# Mutating a nanobody against a CFEM domain-containing protein

The target was a CFEM domain-containing protein from Sordariomycetes.

Target sequence: MQSNHLMIALLATLVAAQDLSGLPACSAQCFTTALPKSKCADTTDFHCLCASKAFIDDVKKCAVKACKTKEQDITLDWARNECHDAGVGI

Starting nanobody, with both chains numbered sequentially: QVQLQESGGGLVQPGGSLRLSCAASGSISSFKMIGWYRQAPGKQRELVAAILFGVILVYADSVKGRFTISRDNAKNTVYLQMNSLKPEDTAVYYCTAIPRSNYPRYWGQGTQVTVSS

A model of the two together, with the target as the first chain:
Amino acid sequence: MQSNHLMIALLATLVAAQDLSGLPACSAQCFTTALPKSKCADTTDFHCLCASKAFIDDVKKCAVKACKTKEQDITLDWARNECHDAGVGI
Amino acid sequence: QVQLQESGGGLVQPGGSLRLSCAASGSISSFKMIGWYRQAPGKQRELVAAILFGVILVYADSVKGRFTISRDNAKNTVYLQMNSLKPEDTAVYYCTAIPRSNYPRYWGQGTQVTVSS
Repeated sequence: MQSNHLMIALLATLVAAQDLSGLPACSAQCFTTALPKSKCADTTDFHCLCASKAFIDDVKKCAVKACKTKEQDITLDWARNECHDAGVGI
Repeated sequence: QVQLQESGGGLVQPGGSLRLSCAASGSISSFKMIGWYRQAPGKQRELVAAILFGVILVYADSVKGRFTISRDNAKNTVYLQMNSLKPEDTAVYYCTAIPRSNYPRYWGQGTQVTVSS
């Protein structure tokens, strides 16, 4: 009974945060973990992040391990769209 | 137009804690970026912490492990919990946001944080 409460609360919190971005929950941490590889002086500079091959490759490798195939594809499509908005094709 | 109002700054001793709040006039759940920059006297404004696309957390190396960014979407408020404060954290802290790709970056008025004995 109480263990189900804890699991439900944790999942609900994670799902609510992820649903608003369109990014699968399984890959969200991949971006956070890859940020140091970008070597961008300002890690809110989306053009810089998207232009960093090391950053993008690390996100892809992480998503392959952390996500099922469908969510991997959603993650890559999401990243491509956000980077296109920042002026960078990936 | 997005309006950002900071609060929670003040004077604190080294090792102390503060929590900053930033109330936004728009729905922050869909913001491309919302977060905190700071500017010390004579220095350029620098990133402290941000939430990208609602889920990606970013921290400056100098604050990792001490500062935590969080948000309350129902209140359209982002928070910066600052622990283990040091004199070098003394600065004006600015809330900043980018609502969507075709919008400019918006800035709040700033709140002063002073860490001193």

Every structure here, and every gain, loss or lack of change, was computed rather than measured.

## Round 1: A50K+F53M+S101Q

In CDR2, A50 grazed target T44 and F53 rested against target F46, W78 and E82. In CDR3, S101 hydrogen-bonded to target D85. Following A50K+F53M+S101Q, predicted binding was greatly reduced, so the starting design remained the baseline. No reliable pose emerged, though a long, charged lysine may have fitted poorly beside target T44.

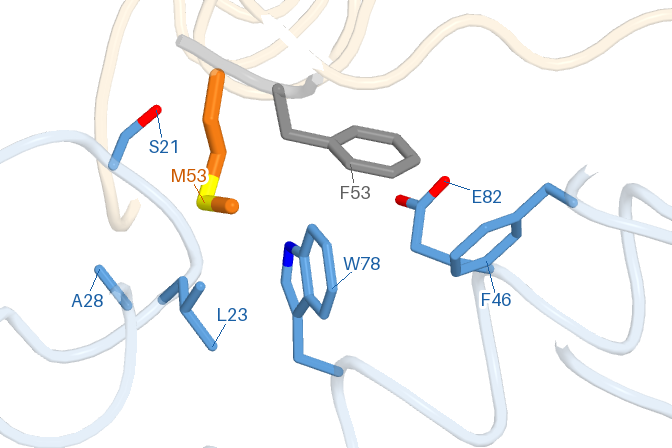
F53M near target F46, W78 and E82, with the old side chain gray, the new one orange and target residues blue. Here and below, any dashes link polar atoms that lie close in one sampled model; the text counts only contacts that most of the models share.

## Round 2: I98A+S101T+R105Q

Within CDR3, I98 had no steady contact, while S101 and R105 hydrogen-bonded to target D85 and T44, respectively. Upon these mutations, the complex was predicted to form less readily, and the baseline stood. Disturbed hydrogen bonds were a possible cause, but the pose was too uncertain to tell.

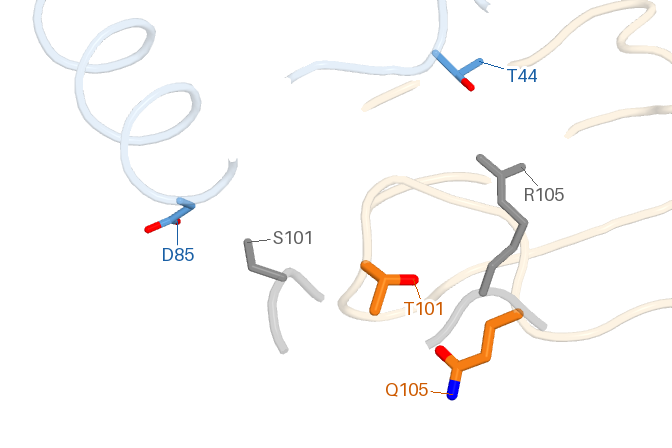
R105Q and S101T with target T44 and D85.

## Round 3: G54L+V55N

In CDR2, G54 had no stable partner and V55 lay against target A28. G54L+V55N, compared with the baseline, was predicted to preserve affinity and was not adopted. In a shifted pose, L54 reached target L23 and F31, while N55 held no contact. Hydrophobic gains and losses may have cancelled.

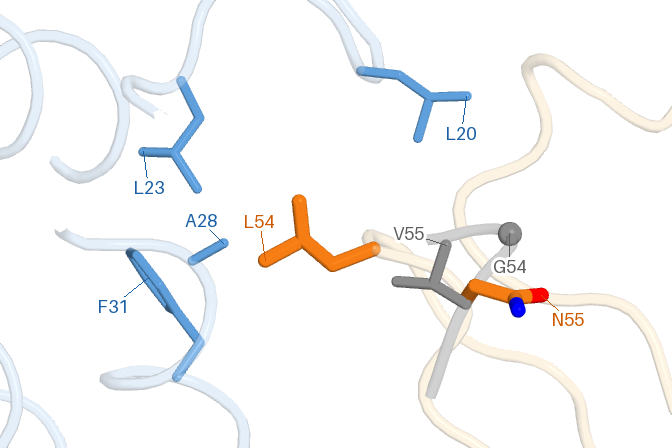
G54L+V55N near target L23, A28 and F31, with the old binder laid onto the new pose.

## Round 4: F53V+V58A

Two CDR2 side chains shrank: F53, which met target F46, W78 and E82, and V58, which met target L35. Following F53V+V58A, predicted binding was enhanced, making this the baseline.

V53 kept target W78, and A58 only brushed the surface. Binder K32 gained a salt bridge to target E82, and binder I56 reached target L35. Less bulk may have let the loop settle better, although neither mutation was tested alone.

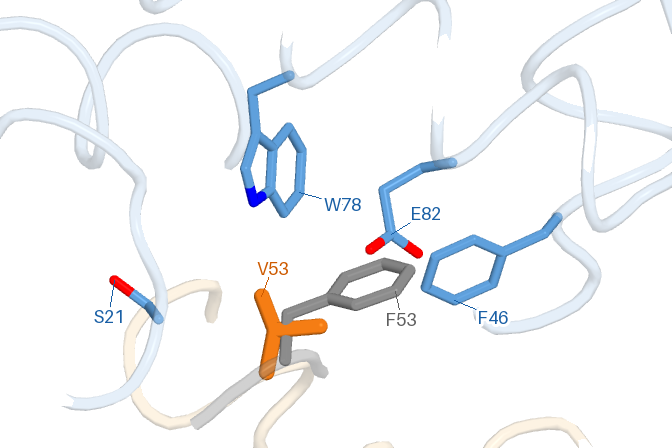
F53V with target F46, W78 and E82.

## Round 5: S29T+V53F+I56M

S29 in CDR1 grazed target L20, V53 touched target W78, and I56 nestled among target L23, F31, L35 and W78. Upon mutation, the modelled complex formed less readily, and the variant was dropped.

The pose moved. F53 regained its earlier partners, but M56 kept only target F31, and the binder lost its K32 salt bridge and L57 backbone hydrogen bond. Compact, branched side chains seemed better suited to this patch.

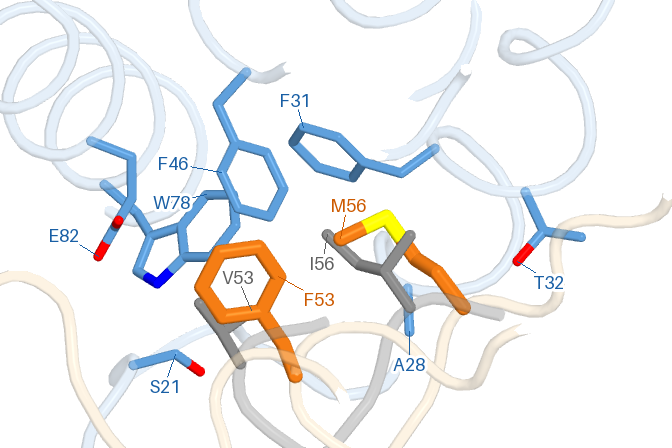
I56M and V53F near target F31, F46, W78 and E82.

## Round 6: L52I+R100K

L52 in CDR2 sat against target T44 and F46, while R100 in CDR3 had no lasting contact. L52I+R100K was predicted to preserve the baseline's affinity and was set aside. I52 kept the same partners and K100 stayed free. Binder V53 gained target S21 as I56 lost target L35, perhaps an even trade.

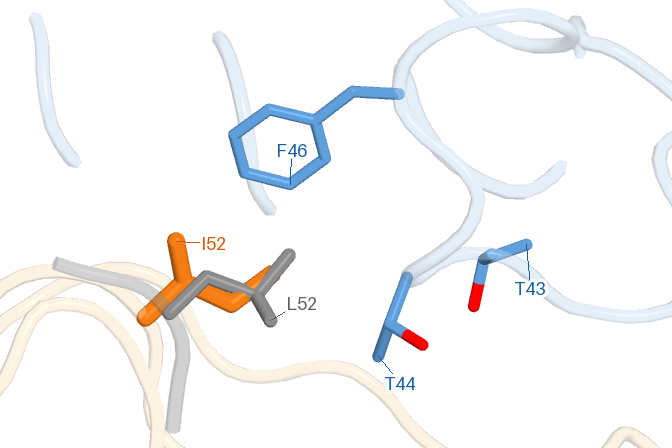
L52I with target T43, T44 and F46.

## Round 7: K32W+L52N+V55Y

K32 in CDR1 touched target F46 and paired with E82. L52 contacted target T44 and F46, and V55 met target A17 and A28. Following the three mutations, computed binding fell sharply, leaving the baseline in place. No dependable pose was found. Lost charge, added polarity at 52 or crowding by the rings could each have contributed.

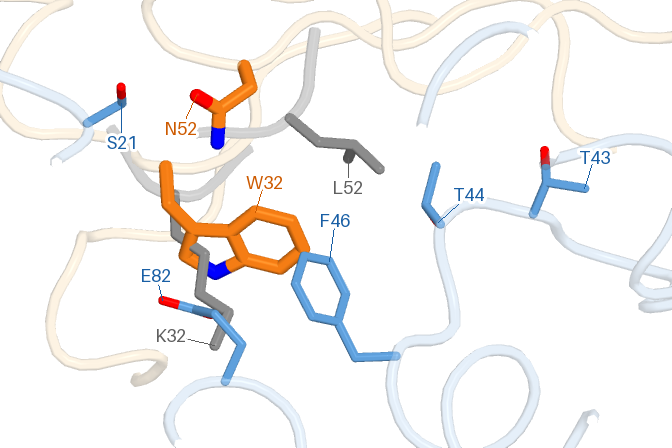
K32W and L52N near target T44, F46 and E82, with the variant laid onto the earlier pose.

## Round 8: S101G

Binder S101 now only skimmed target D85. Upon S101G, the complex was predicted to form about as readily, and serine stayed. G101 made no steady contact, and binder R100 replaced K32 as the partner of target E82. The serine apparently contributed little in this setting.

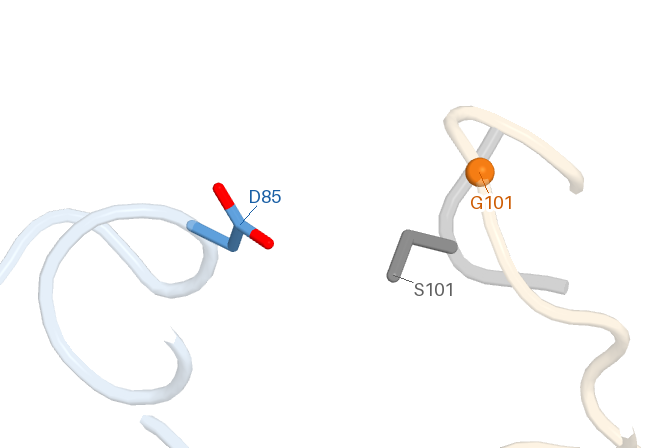
S101G beside target D85.

## Round 9: K32R+L52I+R100K

Binder K32 engaged target F46 and E82, L52 touched target T44 and F46, and R100 was unengaged. The triple mutation, compared with the baseline, was predicted to enhance affinity and was carried forward.

R32 only grazed target F46, H47 and A86, while contacts at 52 and 100 were unchanged. Binder V55 traded target A28 for L23 and W78, and I56 gained target F46. Since round 6 differed only by K32R, arginine appeared to help in this combination, possibly by reseating CDR2.

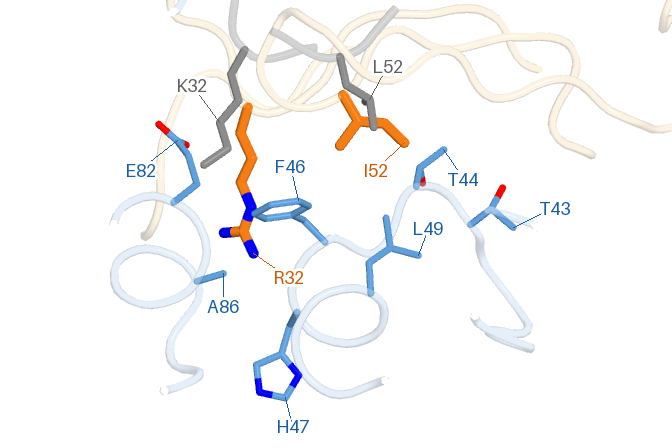
L52I and K32R near target T44, F46, H47, E82 and A86.

## Round 10: I52L+L57I+K100R

I52 lay against target T44 and F46, the L57 backbone hydrogen-bonded to target T32, and K100 had no regular partner. Following these mutations, predicted binding was reduced, and they were discarded.

The mutated positions kept their contacts, and binder R32 gained a salt bridge to target E82. However, V55 lost target L23 and W78, and I56 lost target F46, suggesting that this packing mattered more than the charge pair.

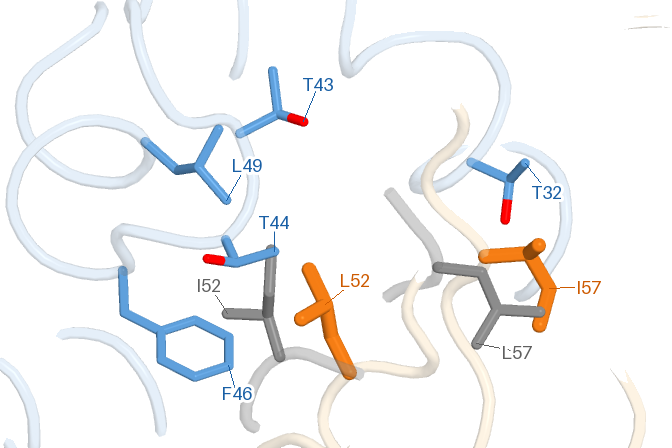
I52L and L57I with target T32, T44 and F46.

## Round 11: S29G+V55F+I56F

S29 brushed target L20, V55 met target L23 and W78, and I56 met target F31, L35 and F46. Upon mutation, the complex was predicted to form far less readily, so the baseline held. The variant could not be placed with confidence. Two phenyl rings may have overfilled a space that suited smaller side chains.

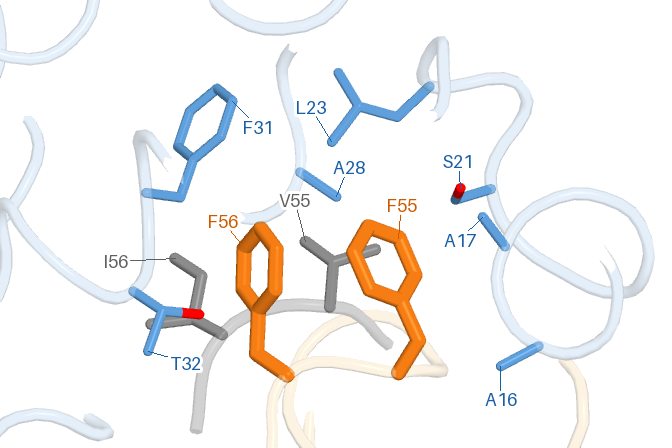
V55F and I56F near target L23, A28, F31 and T32.

## Round 12: Y103F

Y103 in CDR3 made no steady target contact. Y103F was predicted to preserve the baseline's affinity and was not kept. F103 likewise had no partner, so the hydroxyl probably mattered little.

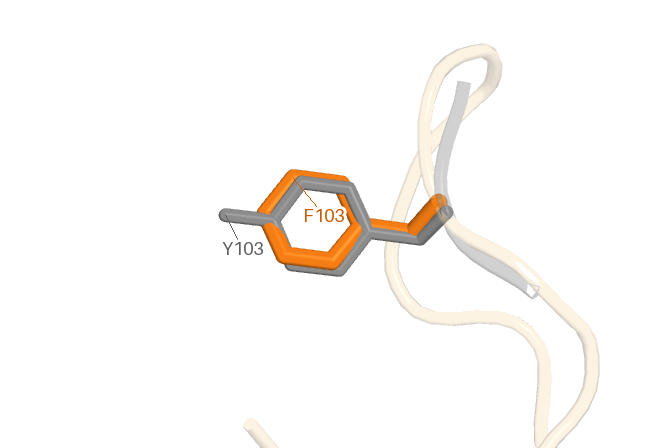
Y103F, with no target residue close enough to draw.

## Round 13: I56T+A58L+R105L

I56 rested on target F31, L35 and F46. A58 lightly touched target L35 and T43, as R105 did target D42 and T44. Following the mutations, predicted binding was greatly reduced, and the baseline was retained. Without a trustworthy pose, plausible causes included polarity at 56, bulk at 58 and lost charge near target D42.

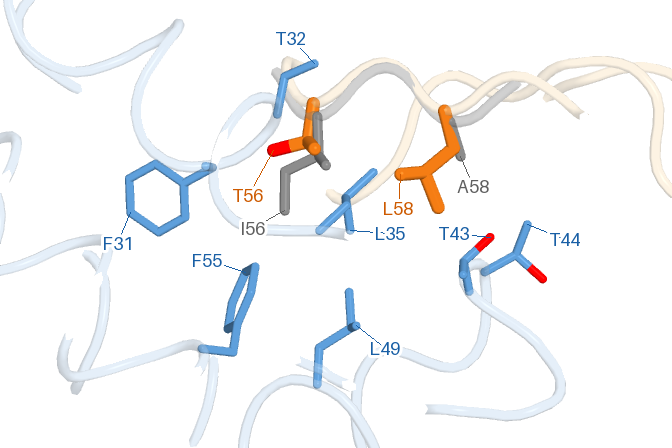
I56T and A58L near target F31, L35 and T43, with the variant laid onto the earlier pose.

## Round 14: S29Y+A50E+S101L

S29 and A50 skimmed target L20 and T44, respectively, and S101 hydrogen-bonded to the backbone of target D85. Upon mutation, the modelled complex formed much less readily, and the variant was dropped. No reliable pose resulted. As in round 1, a large charged residue at 50 was a suspect, though never tested alone.

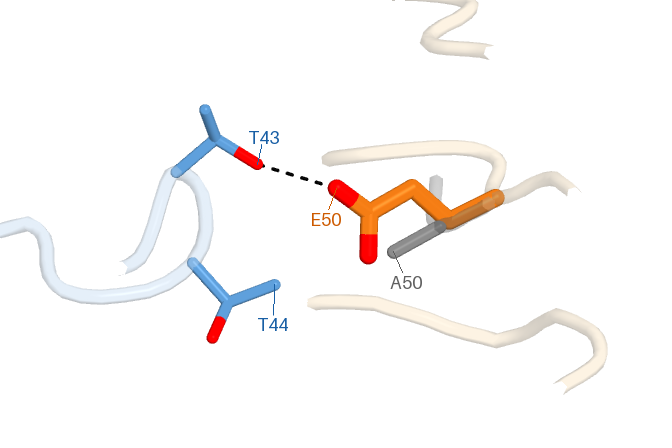
A50E beside target T43 and T44.

## Round 15: S101G

Unlike in round 8, S101 began with a hydrogen bond to the backbone of target D85. S101G, compared with the baseline, was predicted to reduce affinity and was not adopted. G101 had no lasting contact, and losing the bond probably outweighed a new contact between binder V55 and target F31.

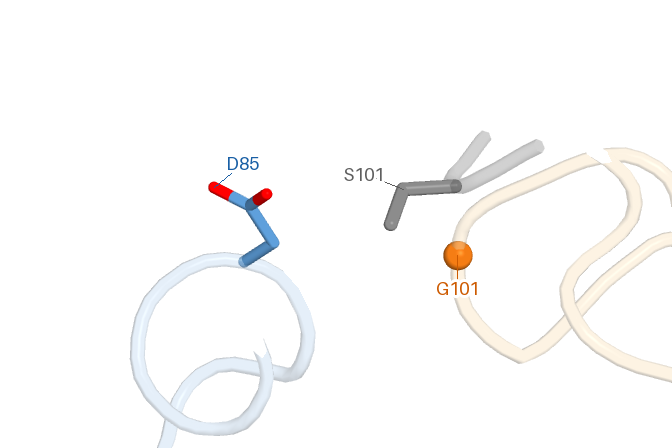
S101G with target D85.

## Round 16: I98V+S101G+P104G

Of these CDR3 residues, only S101 steadily engaged the target, at the D85 backbone. Following I98V+S101G+P104G, predicted binding was enhanced, and this became the baseline.

G101 grazed target D85, while V98 and G104 stayed free. Binder R32 took over the bond to the D85 backbone, K100 formed a salt bridge with target E82, and A50 settled against target T44. Because S101G alone had been unfavorable, one or both companion mutations likely let the loop rearrange.

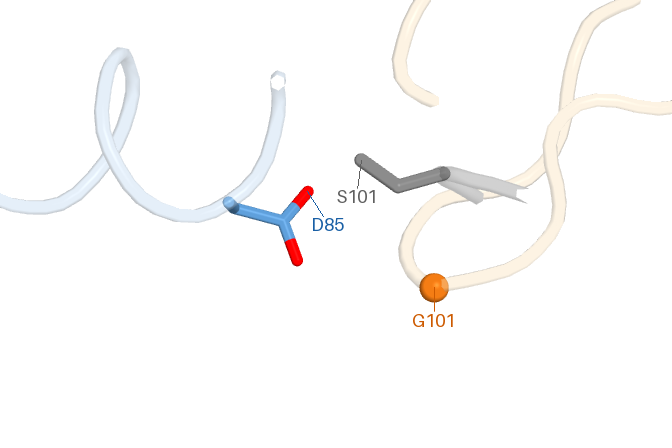
S101G near target D85, with the old binder laid onto the new pose.

## Round 17: V53M+L57S+R105T

V53 contacted target F46 and W78, the L57 backbone bonded to target T32, and R105 formed a salt bridge with target D42. Upon mutation, the complex was predicted to form far less readily, and the baseline stood. The pose was unresolved. Threonine could not supply the salt bridge, and methionine may have been too long at 53.

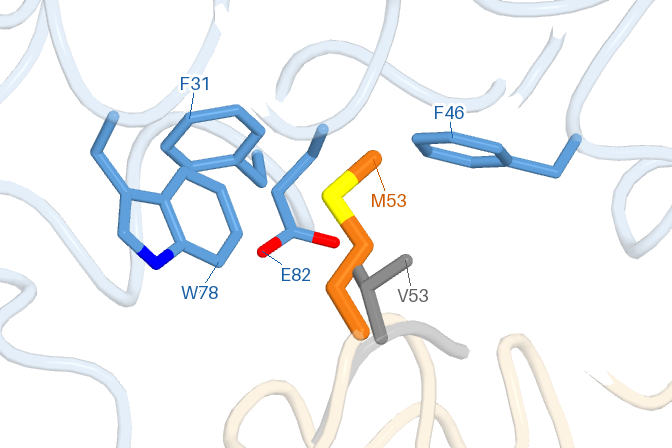
V53M near target F31, F46, W78 and E82.

## Round 18: I52L+K100R

I52 touched target T44 and F46, and K100 paired with target E82. I52L+K100R, compared with the baseline, was predicted to reduce affinity greatly and was discarded.

Both positions kept their partners, while binder I56 lost target F46 and S29 gained target L20. The same I56 contact had vanished in round 10, hinting at an effect on neighboring packing, but the contacts did not explain so large a drop.

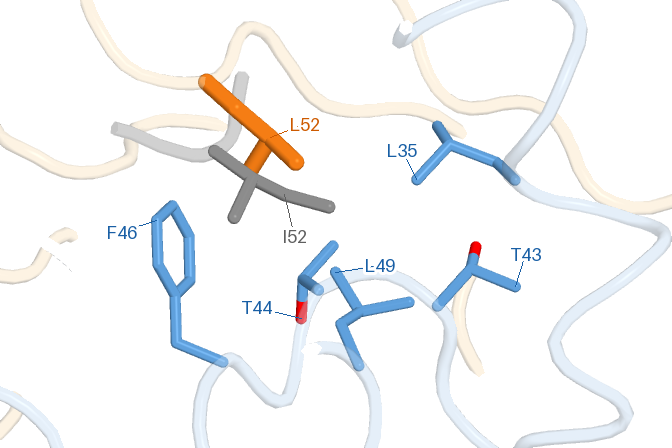
I52L near target L35, T44 and F46.

## Round 19: Y59Q

Y59 in CDR2 had no stable target contact. Following Y59Q, predicted binding was enhanced, and the mutation was kept. Q59 had no such contact either, leaving the gain unexplained.

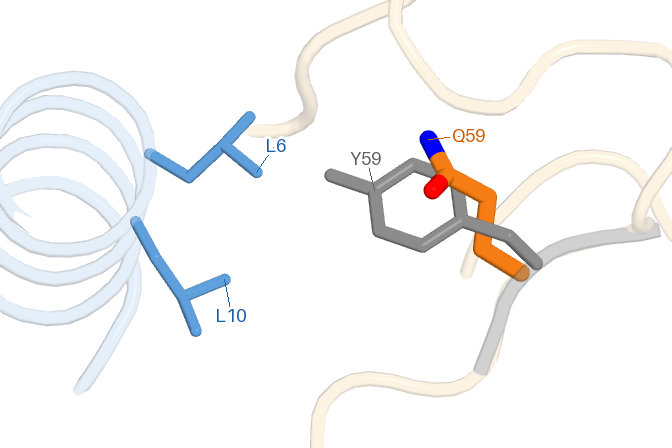
Y59Q with target L6 and L10.

## The resulting design

The best design carried K32R+L52I+F53V+V58A+Y59Q+I98V+R100K+S101G+P104G. It was predicted to bind far better than the start, with a confidently modelled interface.

Final sequence: QVQLQESGGGLVQPGGSLRLSCAASGSISSFRMIGWYRQAPGKQRELVAAIIVGVILAQADSVKGRFTISRDNAKNTVYLQMNSLKPEDTAVYYCTAVPKGNYGRYWGQGTQVTVSS

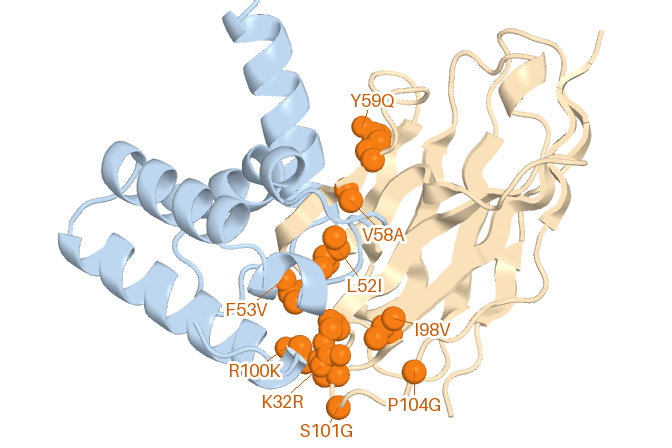
The whole final complex, with the target pale blue, the binder pale orange and side chains that differ from the start as orange spheres.

## What the predictions favored

The predictions favored compact, branched hydrophobic residues in CDR2. I52 lay on target T44 and F46, V53 on target F46 and W78, V55 among target L20, L23, A28, F31 and W78, and I56 on target F31, L35 and F46. Hydrogen bonds joined the L57 backbone to target T32 and framework Y37 to target D42 and T44.

Around this core, they favored positive side chains facing the target's acids: binder R32 with D85, K100 with E82 and R105 with D42. The benefit of I52 with K100, and the tolerance for G101, depended on the surrounding sequence.

They disfavored aromatic residues at 55 and 56, polar ones at 52 and 56, charge at 50 and extra bulk at 53 and 58, although each of these warnings came from mutations made in combination.